# Nanobody variants against an MmcQ/YjbR family DNA-binding protein

The target is an MmcQ/YjbR family DNA-binding protein from Bacillaceae.

Target sequence: MKGLYDKLYENIKEICHRFPMVEEKVNGFGHTSFRVKDKPFVILGGDESNPSLSIKTLKTTQEMLIQQKGYKKSPYIGRHGWTTFPLEKMDWKAVEDYLLEAYFRTAPKNVIKKMQMNRN

Starting nanobody, numbered sequentially along the chain: QVQLVESGGGLVQAGGSLRLSCAASESLSSFYYMGWFRQAPGPEREFVATIFWRSGKKYYRNSVKGRFTISRDNAKNTVYLQMNNMKPEDTAVYYCAAISLLSNGDIPEATYWGQGTQVTVSS

Structure prediction before any mutation:
């Protein structure tokens, strides 16, 4: 049976590719980041046995999430809003919000402007 | 500029209820999420409750869960905080906040704050 990492990857990939100019980068350990103009906003880390999901949330969003069970500031990069998500019982409608905010805070202004025009 | 106007604060006895309102100067659909924060003397401003526009998801500080309810009236551009079974520890200045995702600034988001409304819970 494919592990939690593959299911997580498929869901994140589907959502993130709705945003313009998103690219994936897989490192030598098989970890995937989703990036815009080579800047990551989502990181799928860990391994097949212990996958992890970090999203570059707004700092205000992080403050409220870390009060919820299973959320924590991501190690080393958490001071920049990176939040580690619990992987059990994920609310994918809410995750779409967090992916959108992470994309917005990461993408260049011209890319966001194009995105807003195309979605109207 | 975005303006947020809080109302409904005041003095209440422990166990009582208050309802706060926050009227926004523009449609609530302009905001990524809105919510309430509070500040007691000394401590930092703390998260109380938020509601996300797109998902409708609501979040609460653990100490108020089950006692406070956030809601919105889109026609009135207003967000509410119903505070029940109030405790002296809820005494604070309550601030309405609205967070929008900016399309054209160096700052990826803007946080707008109201001027605050005092809530005092007597024991």
């Amino acid at each position: 049976m494919k592990g939690l990492y593959d299911k997580l990857y498929e869901n994140i990939k589907e959502i993130c590719h709705r945003f313009p100019m998103v690219e994936e980068k897989v490192n030598g350990f098989g970890h995937t980041s989703f990036r815009v103009k080579d800047k990551p906003f989502v990181i799928l880390g860990g391994d097949e046995s212990n996958p992890s999901l970090s999203i570059k949330t707004l700092k205000t969003t992080q403050e409220m999430l870390i009060q919820q069970k299973g959320y924590k500031k991501s190690p080393y990069i958490g001071r920049h809003g990176w939040t580690t998500f619990p992987l059990e019982k994920m609310d994918w409608k809410a995750v779409e919000d967090y992916l959108l905010e992470a994309y917005f805070r990461t993408a260049p202004k011209n890319v966001i402007k194009k995105m807003q025009m195309n979605r109207n | 500029q975005v303006q947020l106007v809080e109302s409904g604060g005041g003095l209440v006895q422990a166990g009582g209820s208050l309802r706060l309102s926050c009227a926004a100067s523009e449609s609530l659909s302009s905001f990524y999420y809105m919510g309430w924060f509070r500040q007691a003397p000394g401590p930092e401003r703390e998260f109380v409750a938020t509601i996300f526009w797109r998902s409708g998801k609501k979040y609460y500080r653990n100490s108020v869960k089950g006692r406070f309810t956030i809601s919105r009236d889109n026609a009135k551009n207003t967000v509410y905080l119903q505070m029940n079974n109030m405790k002296p520890e809820d005494t604070a200045v309550y601030y309405c906040a609205a967070i929008s995702l900016l399309s054209n600034g160096d700052i990826p988001e803007a946080t707008y704050w109201g001027q605050g409304t005092q809530v005092t819970v007597s024991s």

Nothing here has been measured: all structures and effects on binding are model predictions.

## Tyr33Leu/Ser103Leu/Gly105Ile

In the starting binder, the first baseline, CDR1 Tyr33 hydrogen-bonds to target Thr60 and Thr61, while CDR3 Ser103 and Gly105 graze target Gln116 and Lys109, respectively. Predicted affinity for the Tyr33Leu/Ser103Leu/Gly105Ile variant goes down.

Leu103 and Ile105 settle against target Phe104 and Gln116, but Leu33 only brushes target Met64. The added packing may not repay the lost hydrogen bonds, though the changes are not tested separately.

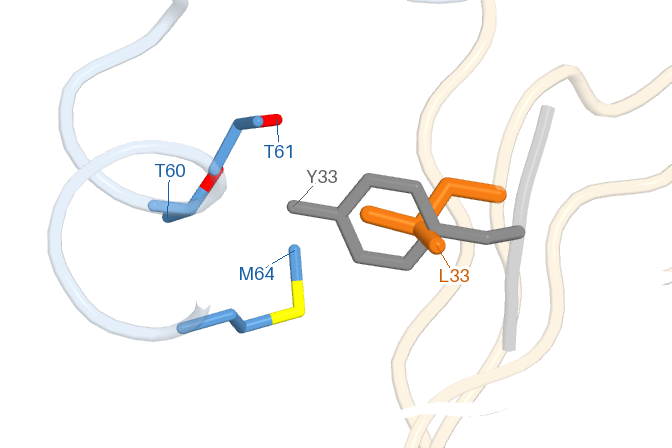
Tyr33Leu near target Thr60, Thr61 and Met64, with the old side chain gray, the new one orange and target residues blue. Each close-up shows one of several predicted models, with close polar atoms joined by dashes; the text counts only contacts that most of the models share.

## Tyr32Ile/Arg54Ile/Glu109Ser

Binder Tyr32, in CDR1, lies against target Asp97 and Glu101 and hydrogen-bonds to both. CDR2 Arg54 forms salt bridges with target Glu96 and Asp97 and bonds to the Lys93 backbone; CDR3 Glu109 rests on target Leu58. According to the prediction, Tyr32Ile/Arg54Ile/Glu109Ser makes the binder worse at holding the target.

Both isoleucines still touch the acidic patch, and Ser109 loses contact. Hydrocarbon side chains cannot pair with carboxylates, which plausibly contributes.

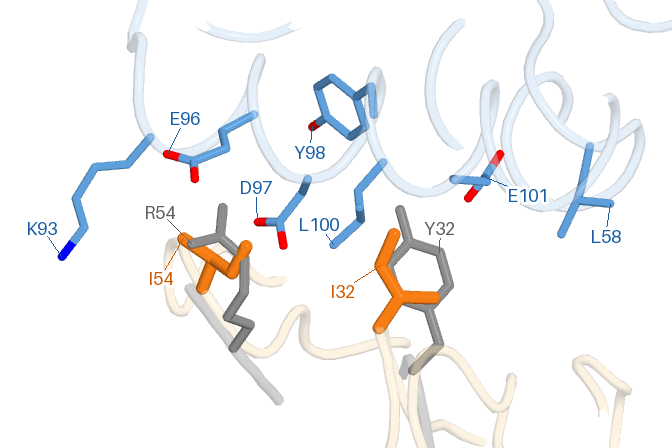
Arg54Ile and Tyr32Ile beside target Lys93, Glu96, Asp97 and Glu101.

## Arg54Leu

This change alone removes the binder arginine that pairs with target Glu96 and Asp97. After Arg54Leu, the predicted affinity for the target is much lower.

Leu54 makes only glancing contact with target Asp97, suggesting that arginine's charge and reach matter. The contacts do not settle why the preceding variant, which also lacks this arginine, suffers less.

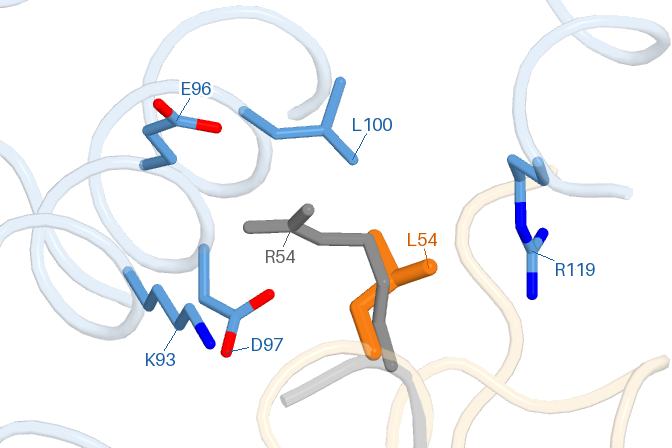
Arg54Leu with target Lys93, Glu96 and Asp97.

## Tyr59Ile

CDR2 Tyr59 sits against target Met64, Leu65 and Gln68 and hydrogen-bonds to target Tyr98. Tyr59Ile likely makes the nanobody a tighter binder than the baseline, and this variant becomes the new baseline.

Ile59 keeps only the contacts with target Met64 and Gln68. Binder Ser55 and Lys57 now reach target Ala94, although binder Tyr33 loses its bonds to target Thr61. Removing the bulky ring may let CDR2 sit more snugly.

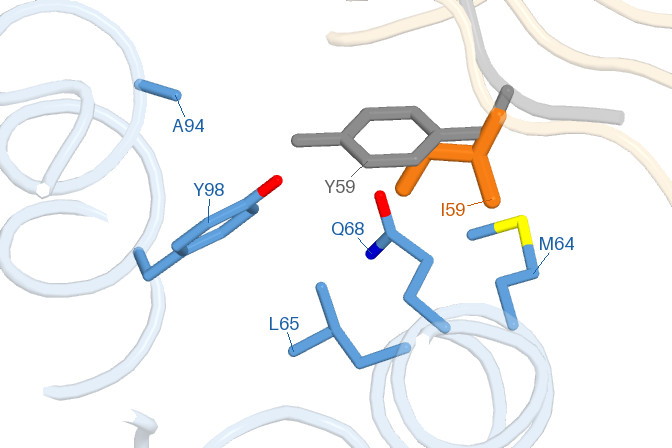
Tyr59Ile among target Met64, Leu65, Gln68 and Tyr98.

## Tyr32Glu/Arg54Thr/Lys57Leu

Binder Tyr32 and Arg54 engage target Glu96, Asp97 and Glu101 between them, and CDR2 Lys57 leans on target Ala94. Tyr32Glu/Arg54Thr/Lys57Leu greatly weakens predicted affinity for the target.

The model cannot place this variant reliably, so its contacts are unknown. Removing positive charges and adding a negative one opposite an acidic surface probably works against it.

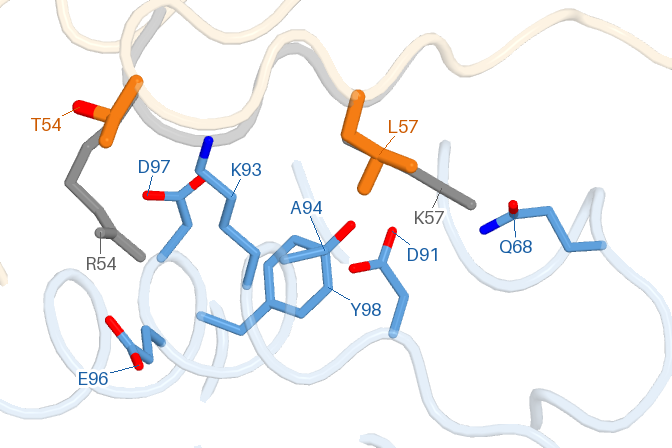
Lys57Leu and Arg54Thr laid onto the earlier design's pose, near target Ala94, Glu96 and Asp97.

## Leu101Ser

CDR3 Leu101 nestles against target Leu100, Glu101 and Phe104. In the model, binding of the Leu101Ser variant is severely impaired.

No trustworthy placement of the binder emerges. Serine is small and polar, so the likely cause is the loss of a hydrophobic anchor.

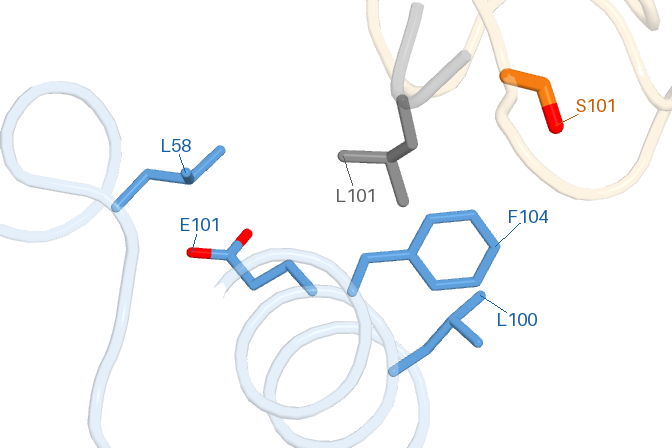
Leu101Ser laid onto the earlier design's pose, facing target Leu100, Glu101 and Phe104.

## Tyr32Phe

This change removes only the hydroxyl of binder Tyr32, which hydrogen-bonds to target Glu101 and the Asp97 backbone. Predicted affinity for the Tyr32Phe variant goes down sharply.

The binder docks differently, with Phe32 against target Leu100, Glu101 and Phe104 and the old hydrogen bonds gone. A ring alone appears insufficient; a polar group may be what holds this position in register.

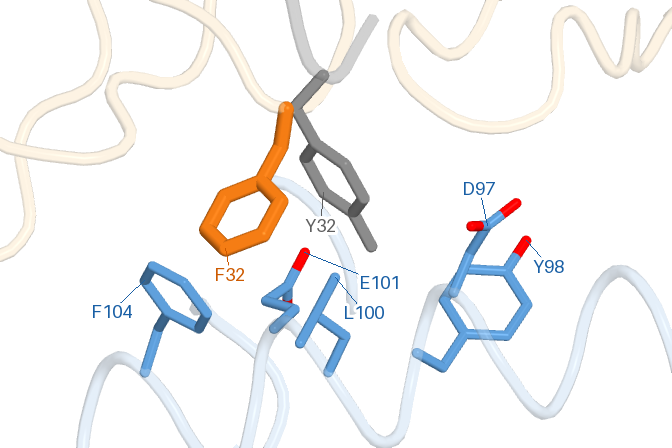
Tyr32Phe with target Asp97, Leu100, Glu101 and Phe104.

## Tyr32His

The same binder tyrosine, which lies on and bonds to target Asp97 and Glu101, becomes histidine. According to the prediction, Tyr32His makes the binder better at holding the target, and it joins the baseline.

His32 touches both residues and retains the hydrogen bond to target Glu101, consistent with a need for a polar ring. Elsewhere, binder Lys57 gains a salt bridge with target Asp91, while binder Arg54 loses the one with Asp97. The source of the advantage over tyrosine is therefore uncertain.

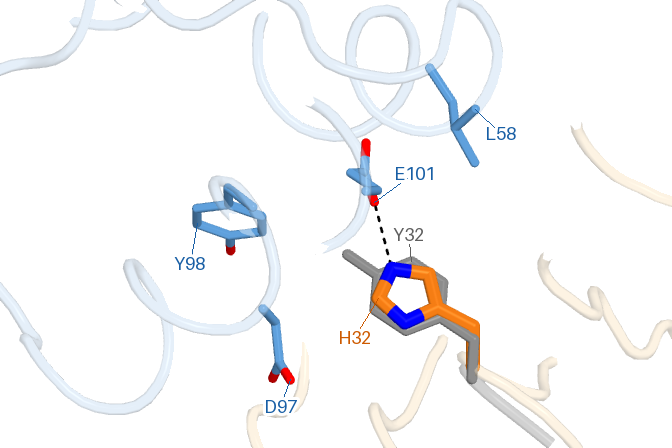
Tyr32His next to target Asp97, Tyr98 and Glu101.

## Phe52Tyr/Ser55Thr/Leu101Lys

In CDR2, Phe52 contacts target Met64, Asp97 and Tyr98, and Ser55 touches target Lys93 and hydrogen-bonds to Asp97. Binder Leu101 covers target Leu100, Glu101 and Phe104. After Phe52Tyr/Ser55Thr/Leu101Lys, the computed affinity is far lower.

The binder moves on the target. Tyr52 bonds to target Tyr98, but Thr55 and Lys101 find no lasting partners, and binder His32 lets go of target Glu101. Losing the leucine is a plausible cause, given Leu101Ser, but the other changes may share responsibility.

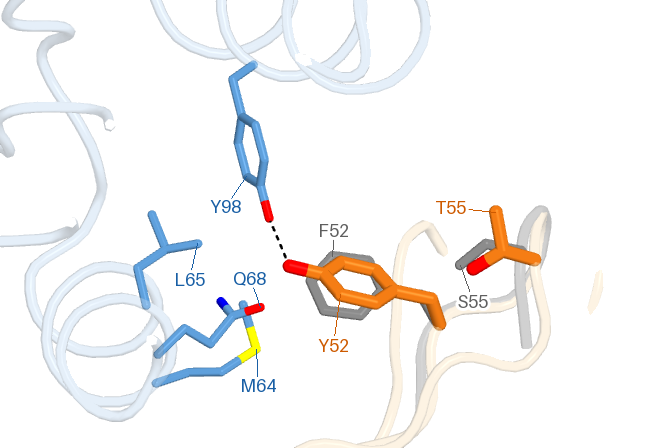
Phe52Tyr and Ser55Thr near target Met64 and Tyr98, with the old binder laid onto the new pose.

## His32Leu/Lys57Met/Leu102Ile

Binder His32 hydrogen-bonds to target Glu101, binder Lys57 pairs with target Asp91 and touches Ala94, and CDR3 Leu102 skims target Phe104. His32Leu/Lys57Met/Leu102Ile likely makes the nanobody a much looser binder than the baseline.

Leu32 stays against target Asp97 and Glu101 without bonding. Met57 lies on target Ala94 and Tyr98, and Ile102 grazes target Ile112. The result fits a need for hydrogen bonding at binder position 32, without isolating it.

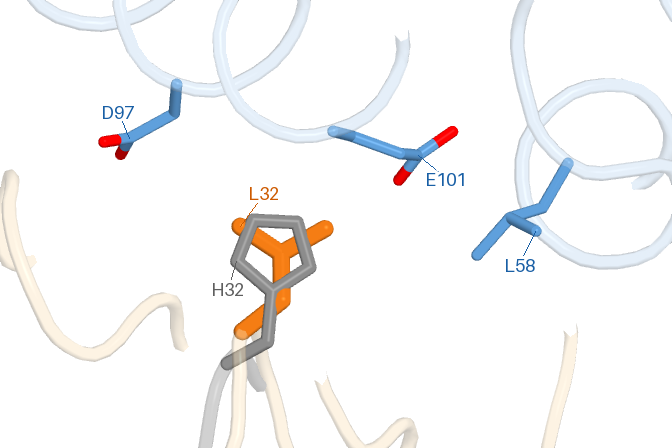
His32Leu beside target Asp97 and Glu101.

## Lys57Val/Ser103Ala/Pro108Asn

Binder Lys57 contacts target Asp91 and Ala94, while CDR3 Ser103 and Pro108 rest against target Ile112 and Arg105, respectively. Lys57Val/Ser103Ala/Pro108Asn improves predicted affinity for the target, and all three changes enter the baseline.

Val57 gives up the salt bridge and fits against target Lys93 and Ala94; Ala103 and Asn108 make no persistent contact. Binder His32 gains a bond to the target Asp97 backbone, and binder Tyr33 switches its bonding from target Thr60 to Thr61. Better seating of CDR1 and CDR2 may explain the gain, but no single change can be credited.

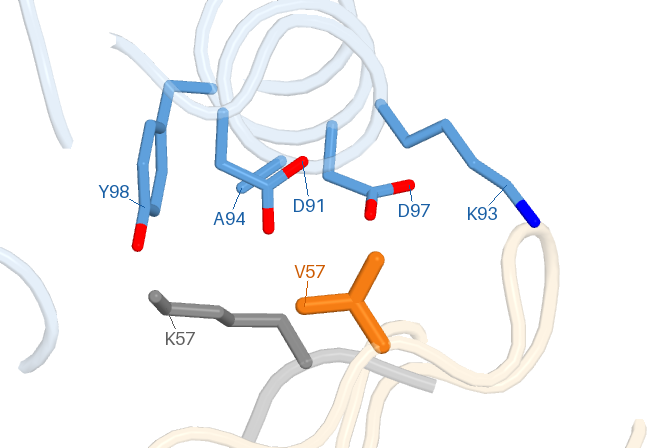
Lys57Val with target Asp91, Lys93 and Ala94.

## Glu109Tyr

Binder Glu109 lies against target Leu58 without forming a salt bridge. Predicted binding of the Glu109Tyr variant is essentially unchanged, so the baseline keeps glutamate.

Tyr109 maintains that contact and also reaches target Arg105. This position seems to need no negative charge and to gain little from extra surface.

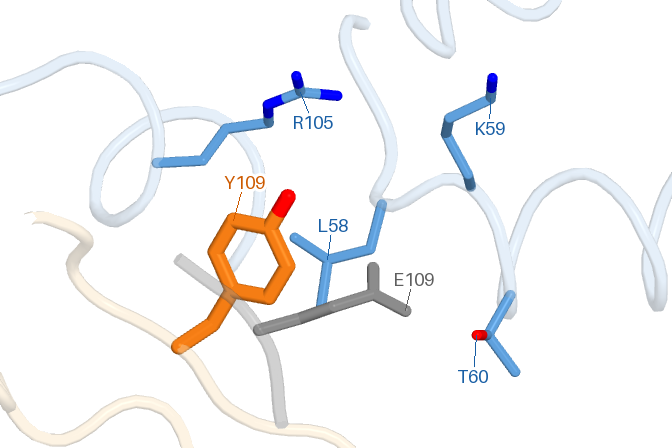
Glu109Tyr near target Leu58 and Arg105.

## Ser100Lys/Gly105Asp/Thr111Glu

In CDR3, Ser100 has no regular partner, Gly105 brushes target Lys109, and Thr111 hydrogen-bonds to target Thr60. Predicted affinity for the Ser100Lys/Gly105Asp/Thr111Glu variant goes down.

Lys100 remains unengaged, Asp105 meets target Lys109 without a salt bridge, and Glu111 only grazes target Thr60. Binder His32 also loses its bond to the target Asp97 backbone. The new charges find no pairing and may disturb the loop's shape.

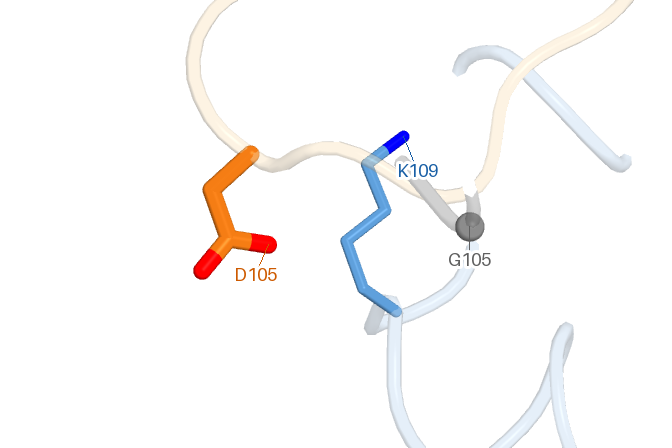
Gly105Asp by target Lys109, with the old binder laid onto the new pose.

## Ile107Ser

CDR3 Ile107 leans against target Lys109 and Ile112. According to the prediction, Ile107Ser makes the binder about as good at holding the target, and the change is not kept.

Ser107 drops both contacts. Unlike the hydrophobic contact at binder position 101, this one appears dispensable.

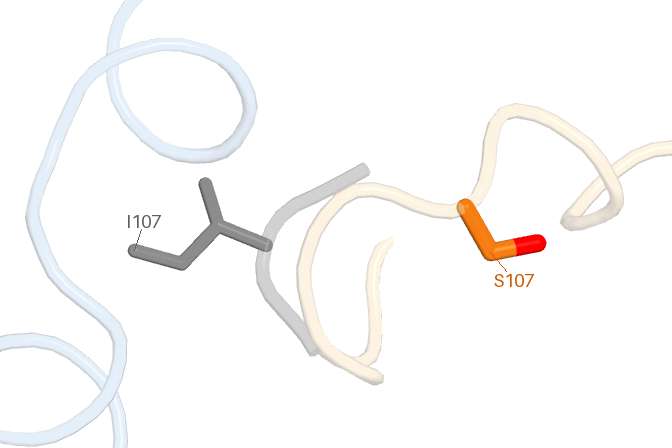
Ile107Ser with the old binder laid onto the new pose and no target residue close enough to draw.

## Ile59Ser

In the current baseline, binder Ile59 only lightly touches target Gln68 and Tyr98. After Ile59Ser, the predicted affinity is about the same, and isoleucine stays.

Ser59 makes the same faint contacts. This suggests that the earlier gain at this position owes more to removing tyrosine than to isoleucine's own packing.

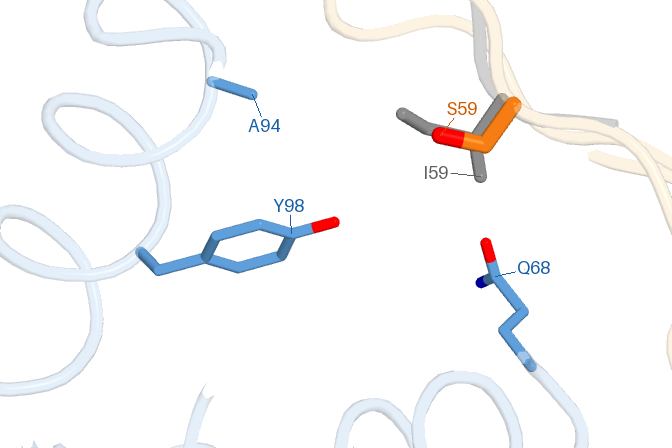
Ile59Ser near target Gln68 and Tyr98.

## Arg54Phe/Leu101Pro/Ile107Leu

Binder Arg54 forms salt bridges with target Glu96 and Asp97, binder Leu101 contacts target Glu101 and Phe104, and binder Ile107 touches target Lys109 and Ile112. Arg54Phe/Leu101Pro/Ile107Leu likely makes the nanobody a far looser binder than the baseline.

Phe54 lies against target Leu100 and Arg119 instead, Pro101 keeps only target Phe104, and Leu107 disengages. The earlier single changes point to binder positions 54 and 101 as the probable causes.

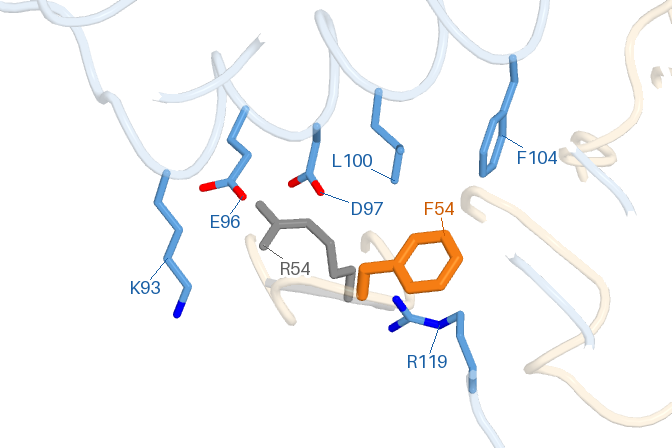
Arg54Phe with target Glu96, Asp97, Leu100 and Arg119.

## Thr111Glu

Binder Thr111, which hydrogen-bonds to target Thr60, changes on its own here. Thr111Glu leaves predicted affinity roughly as it is and is not carried forward.

Glu111 preserves the hydrogen bond, so either polar side chain seems adequate. The predicted loss with Ser100Lys/Gly105Asp/Thr111Glu therefore probably comes from the other changes or from the combination.

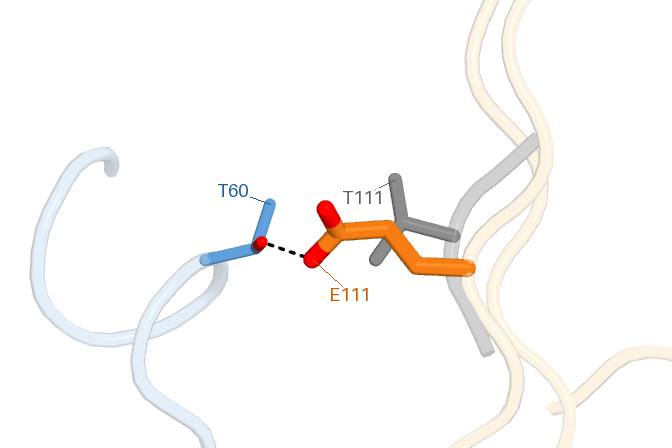
Thr111Glu beside target Thr60.

## The resulting design

The best design carries Tyr32His/Lys57Val/Tyr59Ile/Ser103Ala/Pro108Asn. It is predicted to bind far better than the starting nanobody, and its interface is modelled with confidence.

Final sequence: QVQLVESGGGLVQAGGSLRLSCAASESLSSFHYMGWFRQAPGPEREFVATIFWRSGVKIYRNSVKGRFTISRDNAKNTVYLQMNNMKPEDTAVYYCAAISLLANGDINEATYWGQGTQVTVSS

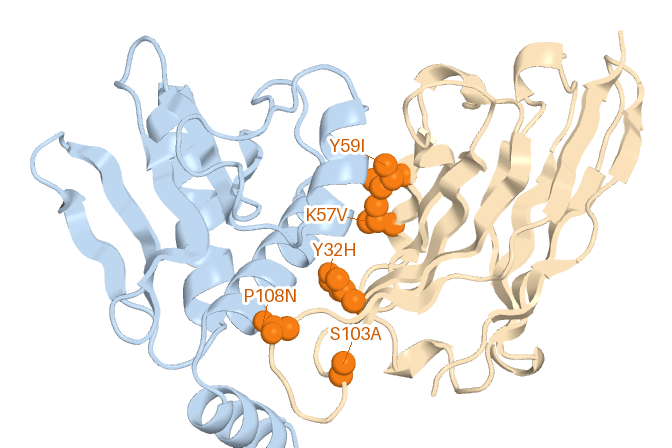
The whole final complex, with the target pale blue, the binder pale orange and side chains that differ from the start as orange spheres.

## What the target wants from a binder

The predictions favor polar partners for the target's acidic helix face and a hydrophobic anchor beside them. Binder position 54 does best as arginine, pairing with target Glu96 and Asp97. Position 32 needs a ring that can hydrogen-bond to target Glu101, with histidine preferred to tyrosine. Position 101 favors leucine against target Phe104 and the side chain of Glu101.

Supporting contacts come from binder Tyr33 on target Thr61, Phe52 on target Asp97 and Tyr98, and Ser55 on target Asp97, though none is tested alone. Binder framework residues Phe37, Arg45, Phe47 and Arg61 line the target's Glu63, Met64 and Gln67.

At binder position 59, the predictions favor something smaller than tyrosine. Valine at 57 works in combination, without a salt bridge. Positions 107, 109 and 111 tolerate the single changes tried, with no predicted gain.

The models argue against purely hydrophobic side chains at binder positions 32 and 54, against replacing the leucine at 101 with a small polar residue and, more tentatively, against adding several unpaired charges to CDR3.